# An antibody Fv against a DUF3303 protein

The starting design is an antibody Fv whose heavy-chain loops lie along a strand and the neighbouring helices of the target, a DUF3303 domain-containing protein from the Terrabacteria group. Every structure and binding outcome here is computed, not measured.

Target: MLFHVTHIHSPETCPAHDPEQARATFGKILGSAEEIGVKLVGAWVDGPAHTAYFVVETDSAEKLFDLFYPALDIASAEISPVEDTLALFKRRFAEQKG

Starting design: VH: QVQLQESGAELVRPGASVKLSCKASGYTDNLNPMNWVKQRPGQGLEWIGNIIFFFDGANYNQKFKDKATLTVDKSSNTAYIQLSSPTSEDSAVYYCTRPHLGVYYWGQGTTLTVSA VL: DIQLTQSPALMSASPGEKVTMTCSASSSVSYMYWYQQKPRSSPKPWIYLTSKLASGVPARFSGSGSGTSYSLTISSMEAEDAATYYCQQEGRYTSTFGGGTKLELK

A model of the two together, with the target as the first chain:
Amino acid sequence: MLFHVTHIHSPETCPAHDPEQARATFGKILGSAEEIGVKLVGAWVDGPAHTAYFVVETDSAEKLFDLFYPALDIASAEISPVEDTLALFKRRFAEQKG
Amino acid sequence: QVQLQESGAELVRPGASVKLSCKASGYTDNLNPMNWVKQRPGQGLEWIGNIIFFFDGANYNQKFKDKATLTVDKSSNTAYIQLSSPTSEDSAVYYCTRPHLGVYYWGQGTTLTVSA
Amino acid sequence: DIQLTQSPALMSASPGEKVTMTCSASSSVSYMYWYQQKPRSSPKPWIYLTSKLASGVPARFSGSGSGTSYSLTISSMEAEDAATYYCQQEGRYTSTFGGGTKLELK
Repeated sequence: MLFHVTHIHSPETCPAHDPEQARATFGKILGSAEEIGVKLVGAWVDGPAHTAYFVVETDSAEKLFDLFYPALDIASAEISPVEDTLALFKRRFAEQKG
Repeated sequence: QVQLQESGAELVRPGASVKLSCKASGYTDNLNPMNWVKQRPGQGLEWIGNIIFFFDGANYNQKFKDKATLTVDKSSNTAYIQLSSPTSEDSAVYYCTRPHLGVYYWGQGTTLTVSA
Repeated sequence: DIQLTQSPALMSASPGEKVTMTCSASSSVSYMYWYQQKPRSSPKPWIYLTSKLASGVPARFSGSGSGTSYSLTISSMEAEDAATYYCQQEGRYTSTFGGGTKLELK
């Protein structure tokens, strides 16, 4: 199951100028996904907006808490289930071409 | 702005189950836990437990594990605490509190009175 | 479970005095949170992430500490600062509060 994650921190809590905090939060998230059993499909940052975006795949919502826990003290996260619209449309159009 | 709005004061008889609510407004995040806190008159703050809206996962202070049940309604962004078999020891103000961008915001508190 | 011990439980200060209260944890924590509570009011966020002041908190307040030892300091006591102050830590599964320090105006 795919999930979209919006991860927001404030300018006051931003780890960008603290390499140890950045490793302990974002670095830990990026580095621990496979071990936790979460496929990291993509990760992006909008630095000026203090926002990171993730698309992840997992069979367990509890694994998402485990994955993002290292940053929950400095940040807030919104998780939404999503579907791959390109794959969905490709299947529908393939059925019509028959 | 984020806000937490709790349900109104309750007066119940001993043993009558009670359910208190906390509605979160302005929160788009759903992974940061909602906490429940008890405060008896003239006493300090006791952490009861927390619950995560996204997957309805609850954690409890061992003292309250058999007393409190935490649930959420994701569609209304509302958290609930149900107290089983209330006694006079359960008479207290119950707060909800939830972090947003590192800061814990608090509801106004719900006073529960368990009649003698 | 991490236990938080606040000291002193009760203290008094005259206007203009420097006030320091402490919060000790039974094991190392990453951050300490502080709340101000006045009678018949909900606790208000006061200091978050150990040293950051919540919105509207006067600059005379500061927080510091690391590991197991944390403190809240008021550089110059004012009458409005009389209140009870609680510390809190949040772990992965559980959270705890200190017993509180009641600060009275002398």

Numbering runs sequentially along each chain, and residues not labelled heavy or light belong to the target. Heavy CDR-H1 pairs with the strand backbone at Ala77, while heavy Leu31 and CDR-H2 cover a greasy patch around Phe65 and Ile79. The light chain reaches Glu12, Asp66 and Asp73. Each variant is compared with the template, the best design up to that point.

## Asp73 and the hydrophobic patch

Arginine in place of light Tyr31 boosts predicted binding. The CDR-L1 tyrosine hydrogen-bonds to Gln21 and rests against Asp73. Arginine gives up that bond but forms a salt bridge with Asp73, apparently the better trade. This variant becomes the template.

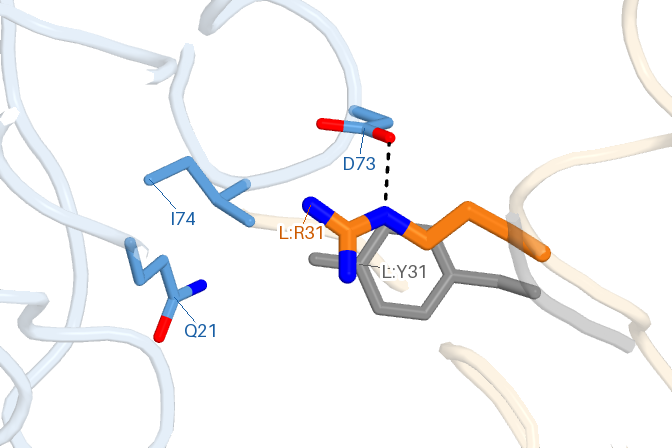
Arginine in place of light Tyr31 near Gln21, Asp73 and Ile74, with the old side chain gray, the new one orange and target residues blue. The close-ups each come from a single predicted structure, whose polar contacts are dashed; the discussion ignores those that don't recur across predictions.

The next variant has glutamate in place of heavy Gly102, lysine in place of light Arg31 and asparagine in place of light Gly91. Its modelled grip is much looser, with no reliable placement on the target. The glycines sit at the fringe of Asp73 and Tyr69, respectively, so crowding or acid-to-acid repulsion is plausible.

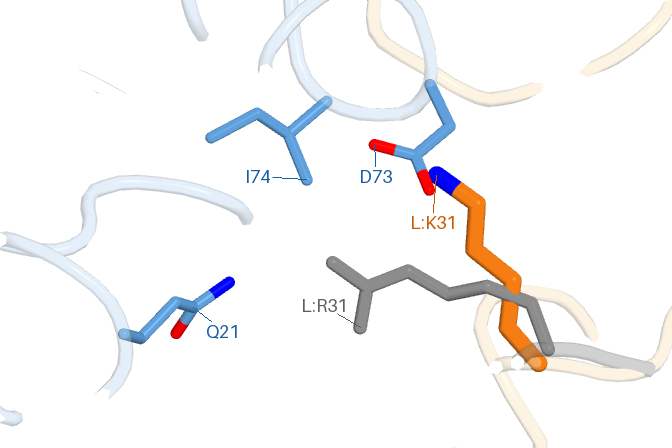
Lysine in place of light Arg31, laid onto the template's pose, with Gln21, Asp73 and Ile74.

With arginine in place of heavy Phe54 and valine in place of light Leu49, predicted affinity drops steeply, and again the binder finds no dependable position. The phenylalanine nestles among Phe3, Ala61, Leu64 and Ile79, likely poor company for a charge. The shorter valine may also lose the leucine's hold on Asp73 and Ile74.

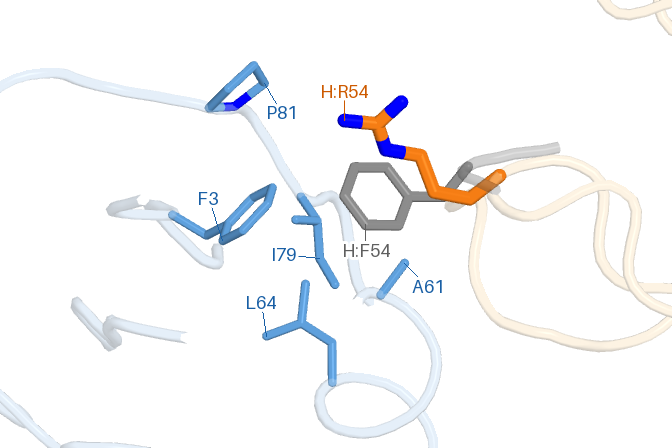
Arginine in place of heavy Phe54, with Phe3, Ala61, Leu64, Ile79 and Pro81.

The binder bearing asparagine in place of heavy Thr28 and arginine in place of heavy Pro99 is predicted to engage more tightly. Both old residues only graze the target. The asparagine now lies against Glu78, and the CDR-H3 arginine meets Asp73 and hydrogen-bonds to the Leu72 backbone. These gains seem to outweigh some lost CDR-H1 bonds, and both substitutions are kept.

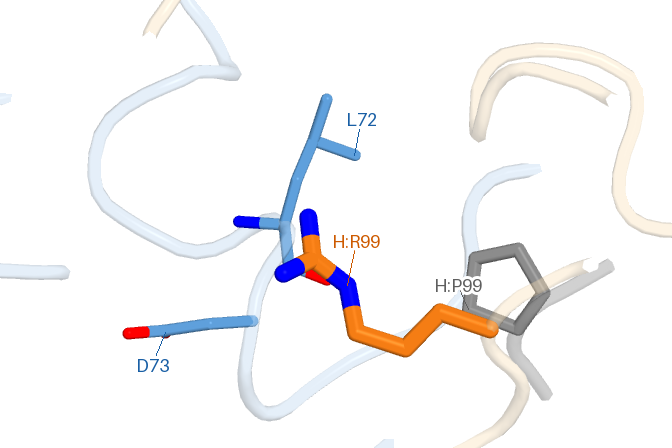
Arginine in place of heavy Pro99, with Leu72 and Asp73.

## The strand edge and its surroundings

Isoleucine in place of heavy Asn32, together with lysine in place of light Tyr33, severely impairs predicted binding. Isoleucine cannot make the asparagine's hydrogen bond to the Ala75 backbone, and heavy Leu31 slips off Leu72 and Ala77. The lysine bridges to Asp73, which the tyrosine only brushes, but this apparently cannot compensate.

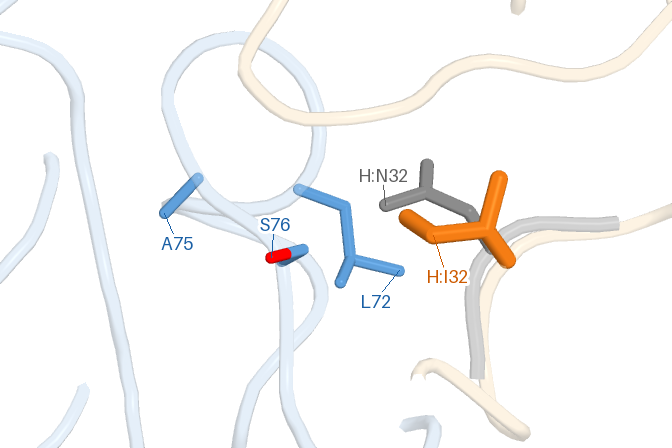
Isoleucine in place of heavy Asn32, with Leu72, Ala75 and Ser76.

Put lysine in place of heavy Asp29 and tyrosine in place of heavy Phe54, and the modelled grip loosens. Heavy position 29 moves from Ser76 to Ile79, and heavy Asn30 loses its backbone pairing with Ala77, suggesting that the loop slides along the strand. The more polar tyrosine trades Leu64 for Pro81.

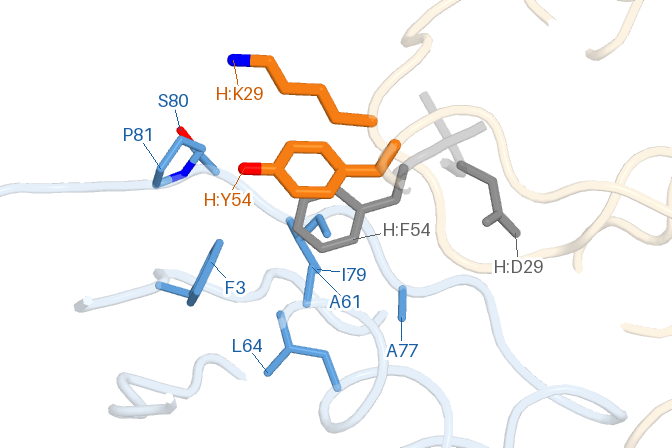
Tyrosine in place of heavy Phe54 and lysine in place of heavy Asp29, with Phe3, Leu64, Ala77, Ile79 and Pro81.

Predicted affinity increases with isoleucine in place of heavy Phe55 and lysine in place of heavy Leu101. Isoleucine keeps the ring's partners, Ala61, Glu62 and Phe65. The longer lysine retains His9 and Ser10, trades Ala75 for Ile8, and bonds to Ser76 through its backbone. Heavy Asp29 and heavy His100 also bond to Ser76, a network that may explain the gain. Both substitutions enter the template.

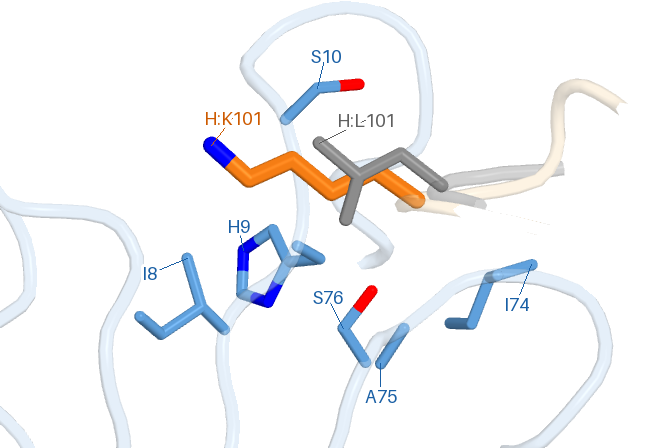
Lysine in place of heavy Leu101, with Ile8, His9, Ser10, Ala75 and Ser76.

A variant with serine in place of heavy Asn28, phenylalanine in place of heavy Ile55 and glutamine in place of light Arg92 is expected to bind less tightly. The two heavy positions keep their partners, but neutral glutamine reduces the CDR-L3 salt bridge with Asp66 to a hydrogen bond. The Ser76 network also comes apart, and either loss could matter.

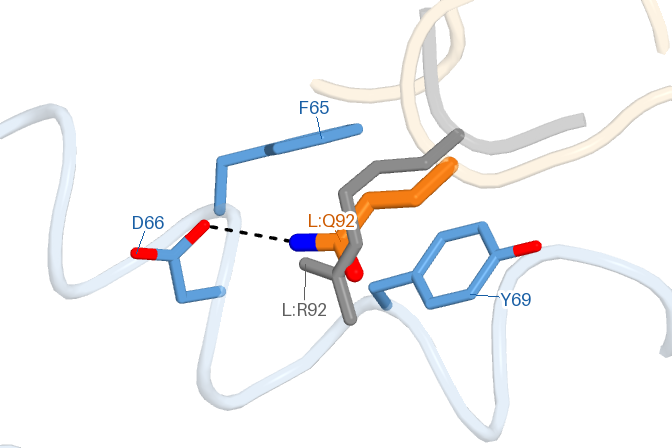
Glutamine in place of light Arg92, with Phe65, Asp66 and Tyr69.

Serine in place of heavy Asn28, this time with phenylalanine in place of light Tyr33, weakens predicted binding. The serine hydrogen-bonds to Glu78, while the ring, lacking its hydroxyl, no longer brushes Asp73. Heavy Asp29 and heavy Asn32 lose their bonds to Ser76 and Ala75, so a disturbed CDR-H1 may be the cost.

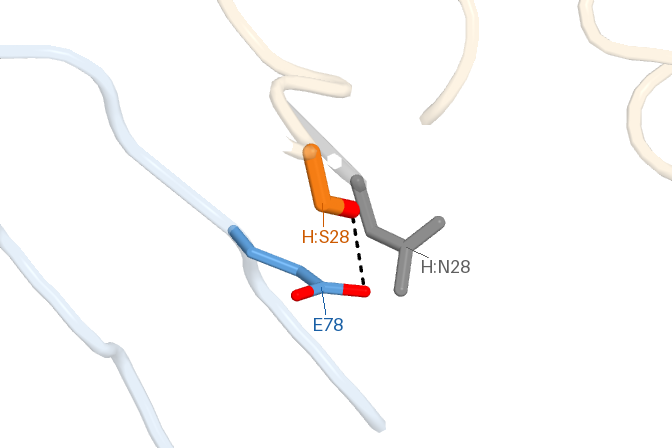
Serine in place of heavy Asn28, with Glu78.

## The rim of the interface

The binder next takes glycine in place of light Tyr48 and tryptophan in place of light Leu49. Its modelled grip stays about the same, so the template stands. The framework tyrosine only skims Glu12 and Thr13, leaving little to lose. Tryptophan keeps Thr13 and exchanges packing against Asp73 and Ile74 for a bond to the Asp73 backbone.

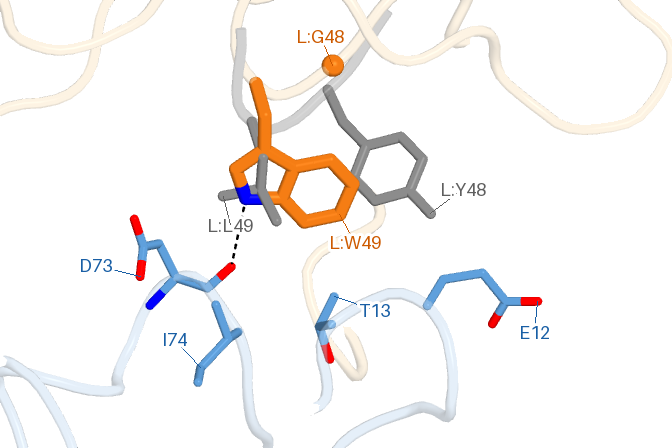
Tryptophan in place of light Leu49 and glycine in place of light Tyr48, with Glu12, Thr13, Asp73 and Ile74.

Predicted affinity is maintained with methionine in place of heavy Lys101. It lies along Ile8, His9 and Ser10 and keeps the backbone bond to Ser76, suggesting that reach matters more than charge. Lysine stays.

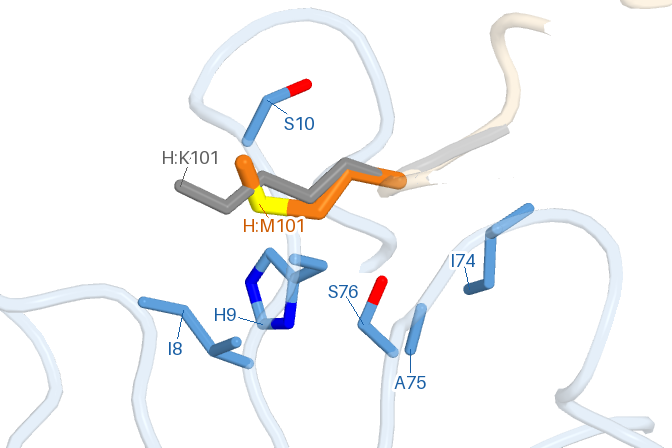
Methionine in place of heavy Lys101, with Ile8, His9, Ser10 and Ser76.

The binder bearing histidine in place of light Glu90 is modelled to engage about as tightly as the template, and is not adopted. Both residues merely skirt Tyr69, and histidine's added brush with Asp73 seems to contribute little.

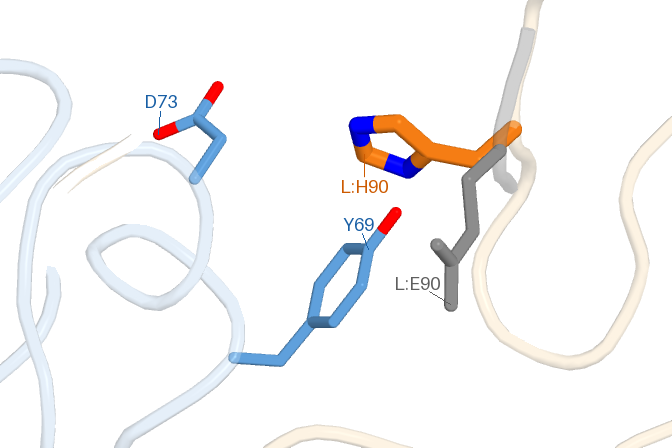
Histidine in place of light Glu90, with Tyr69 and Asp73.

## The acidic residues and Phe65

Glycine in place of heavy Ile52, proline in place of light Arg31 and phenylalanine in place of light Arg92 together sharply impair predicted binding, leaving no trustworthy pose. They remove a side chain covering Phe65 and the charges that pair with Asp73 and Asp66. Their separate costs are unknown.

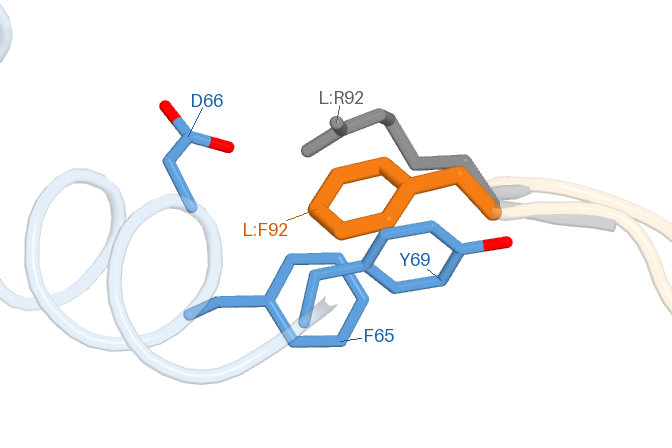
Phenylalanine in place of light Arg92, laid onto the template's pose, with Phe65, Asp66 and Tyr69.

With alanine in place of heavy Asn28, the modelled grip is about as it was. Alanine scarcely reaches Glu78, so that contact looks dispensable, though the template keeps asparagine.

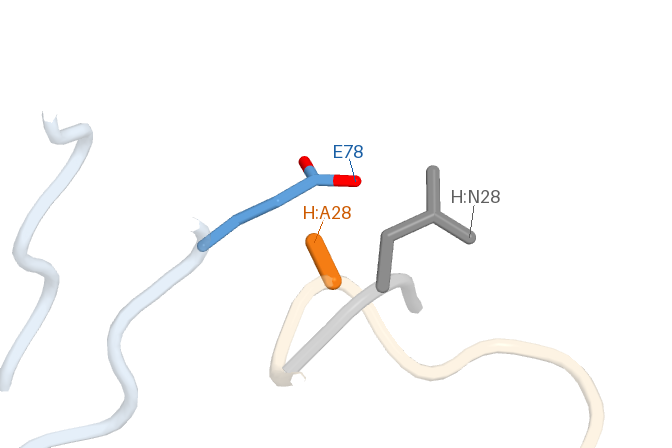
Alanine in place of heavy Asn28, with Glu78.

Predicted affinity holds steady with lysine alone in place of light Arg31, and arginine is retained. Lysine preserves the Asp73 salt bridge, so either cation appears to serve. This points to the glycine substitutions as the likelier trouble in the earlier variant carrying this lysine.

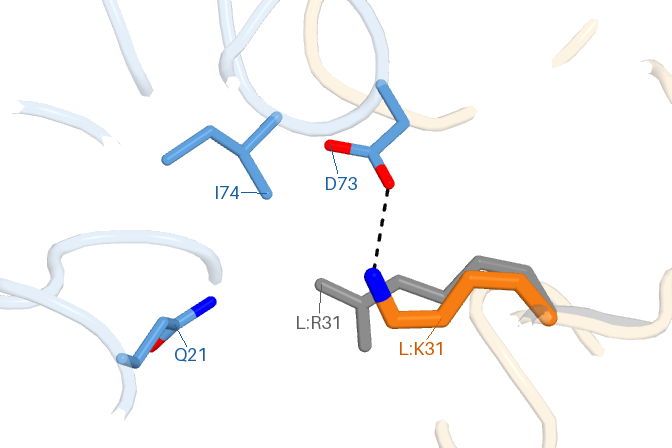
Lysine in place of light Arg31, with Gln21, Asp73 and Ile74.

The binder bearing lysine in place of heavy Arg99 is predicted to engage less tightly. Arginine lies against Asp73, whereas lysine forms a salt bridge with it. However, light Glu90 now sits close to that same acid, and light Leu49 leaves Ile74. Repulsion and poorer packing may outweigh the new bridge.

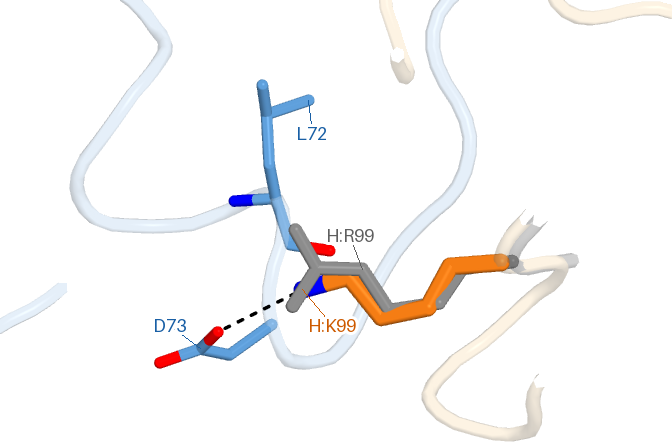
Lysine in place of heavy Arg99, with Leu72 and Asp73.

Isoleucine in place of heavy Leu31, with leucine in place of both heavy Phe54 and heavy Gly57, boosts predicted binding. The isoleucine keeps Phe65, Phe68, Leu72 and Ala77 but releases Ile79, now the only partner of heavy Leu54. Heavy Leu57 makes no lasting contact. Heavy Tyr27 settles on Ala77 and light Tyr93 on Phe65, but the contacts do not clearly explain the gain. All three substitutions carry forward.

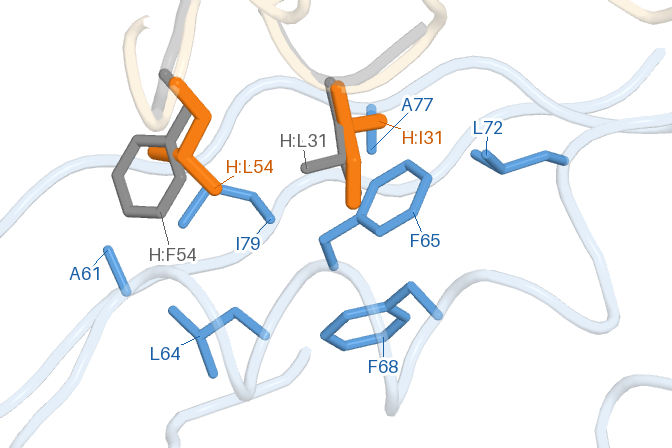
Isoleucine in place of heavy Leu31 and leucine in place of heavy Phe54, with Phe65, Phe68, Leu72, Ala77 and Ile79.

Give the binder histidine in place of light Tyr48 and threonine in place of light Tyr93, and its modelled grip loosens. Neither new residue holds on to the target, and light Lys52 loses its bond to the Glu12 backbone. Since light position 48 tolerates glycine in an earlier pairing, losing the ring against Phe65 is the likelier cause.

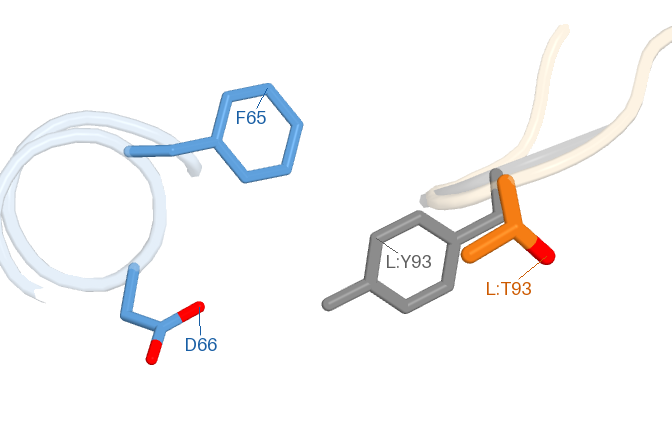
Threonine in place of light Tyr93, with Phe65 and Asp66.

## What the predictions favor

The best design overall is the template carrying heavy Asn28, Ile31, Leu54, Ile55, Leu57, Arg99 and Lys101, plus light Arg31. It is predicted to bind far better than the start, with a confidently modelled interface.

Final design: VH: QVQLQESGAELVRPGASVKLSCKASGYNDNINPMNWVKQRPGQGLEWIGNIIFLIDLANYNQKFKDKATLTVDKSSNTAYIQLSSPTSEDSAVYYCTRRHKGVYYWGQGTTLTVSA VL: DIQLTQSPALMSASPGEKVTMTCSASSSVSRMYWYQQKPRSSPKPWIYLTSKLASGVPARFSGSGSGTSYSLTISSMEAEDAATYYCQQEGRYTSTFGGGTKLELK

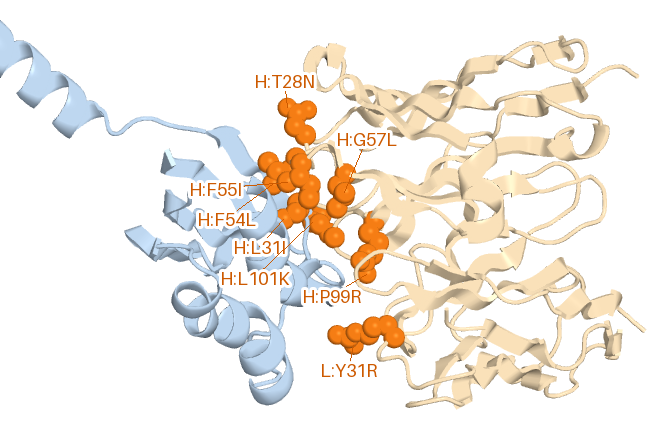
The whole final complex, with the target pale blue, the binder pale orange and side chains that differ from the start as orange spheres.

The predictions favor hydrophobic cover over Phe65, Phe68, Leu72 and Ile79, supplied by aliphatic residues at heavy 31, 52 and 54 and a ring at light 93. Along Ala75 to Ile79, they favor hydrogen bonding from heavy Asp29, Asn30, Asn32 and His100, with a long side chain at heavy 101 reaching Ile8 to Ser10. Asp73 suits either cation at light 31 and arginine at heavy 99, while Asp66 appears to suit arginine at light 92.

Judging mostly from combined substitutions, avoid charge in the hydrophobic patch, acids beside Asp73 and changes that unseat CDR-H1. An extra salt bridge alone does not guarantee better predicted binding.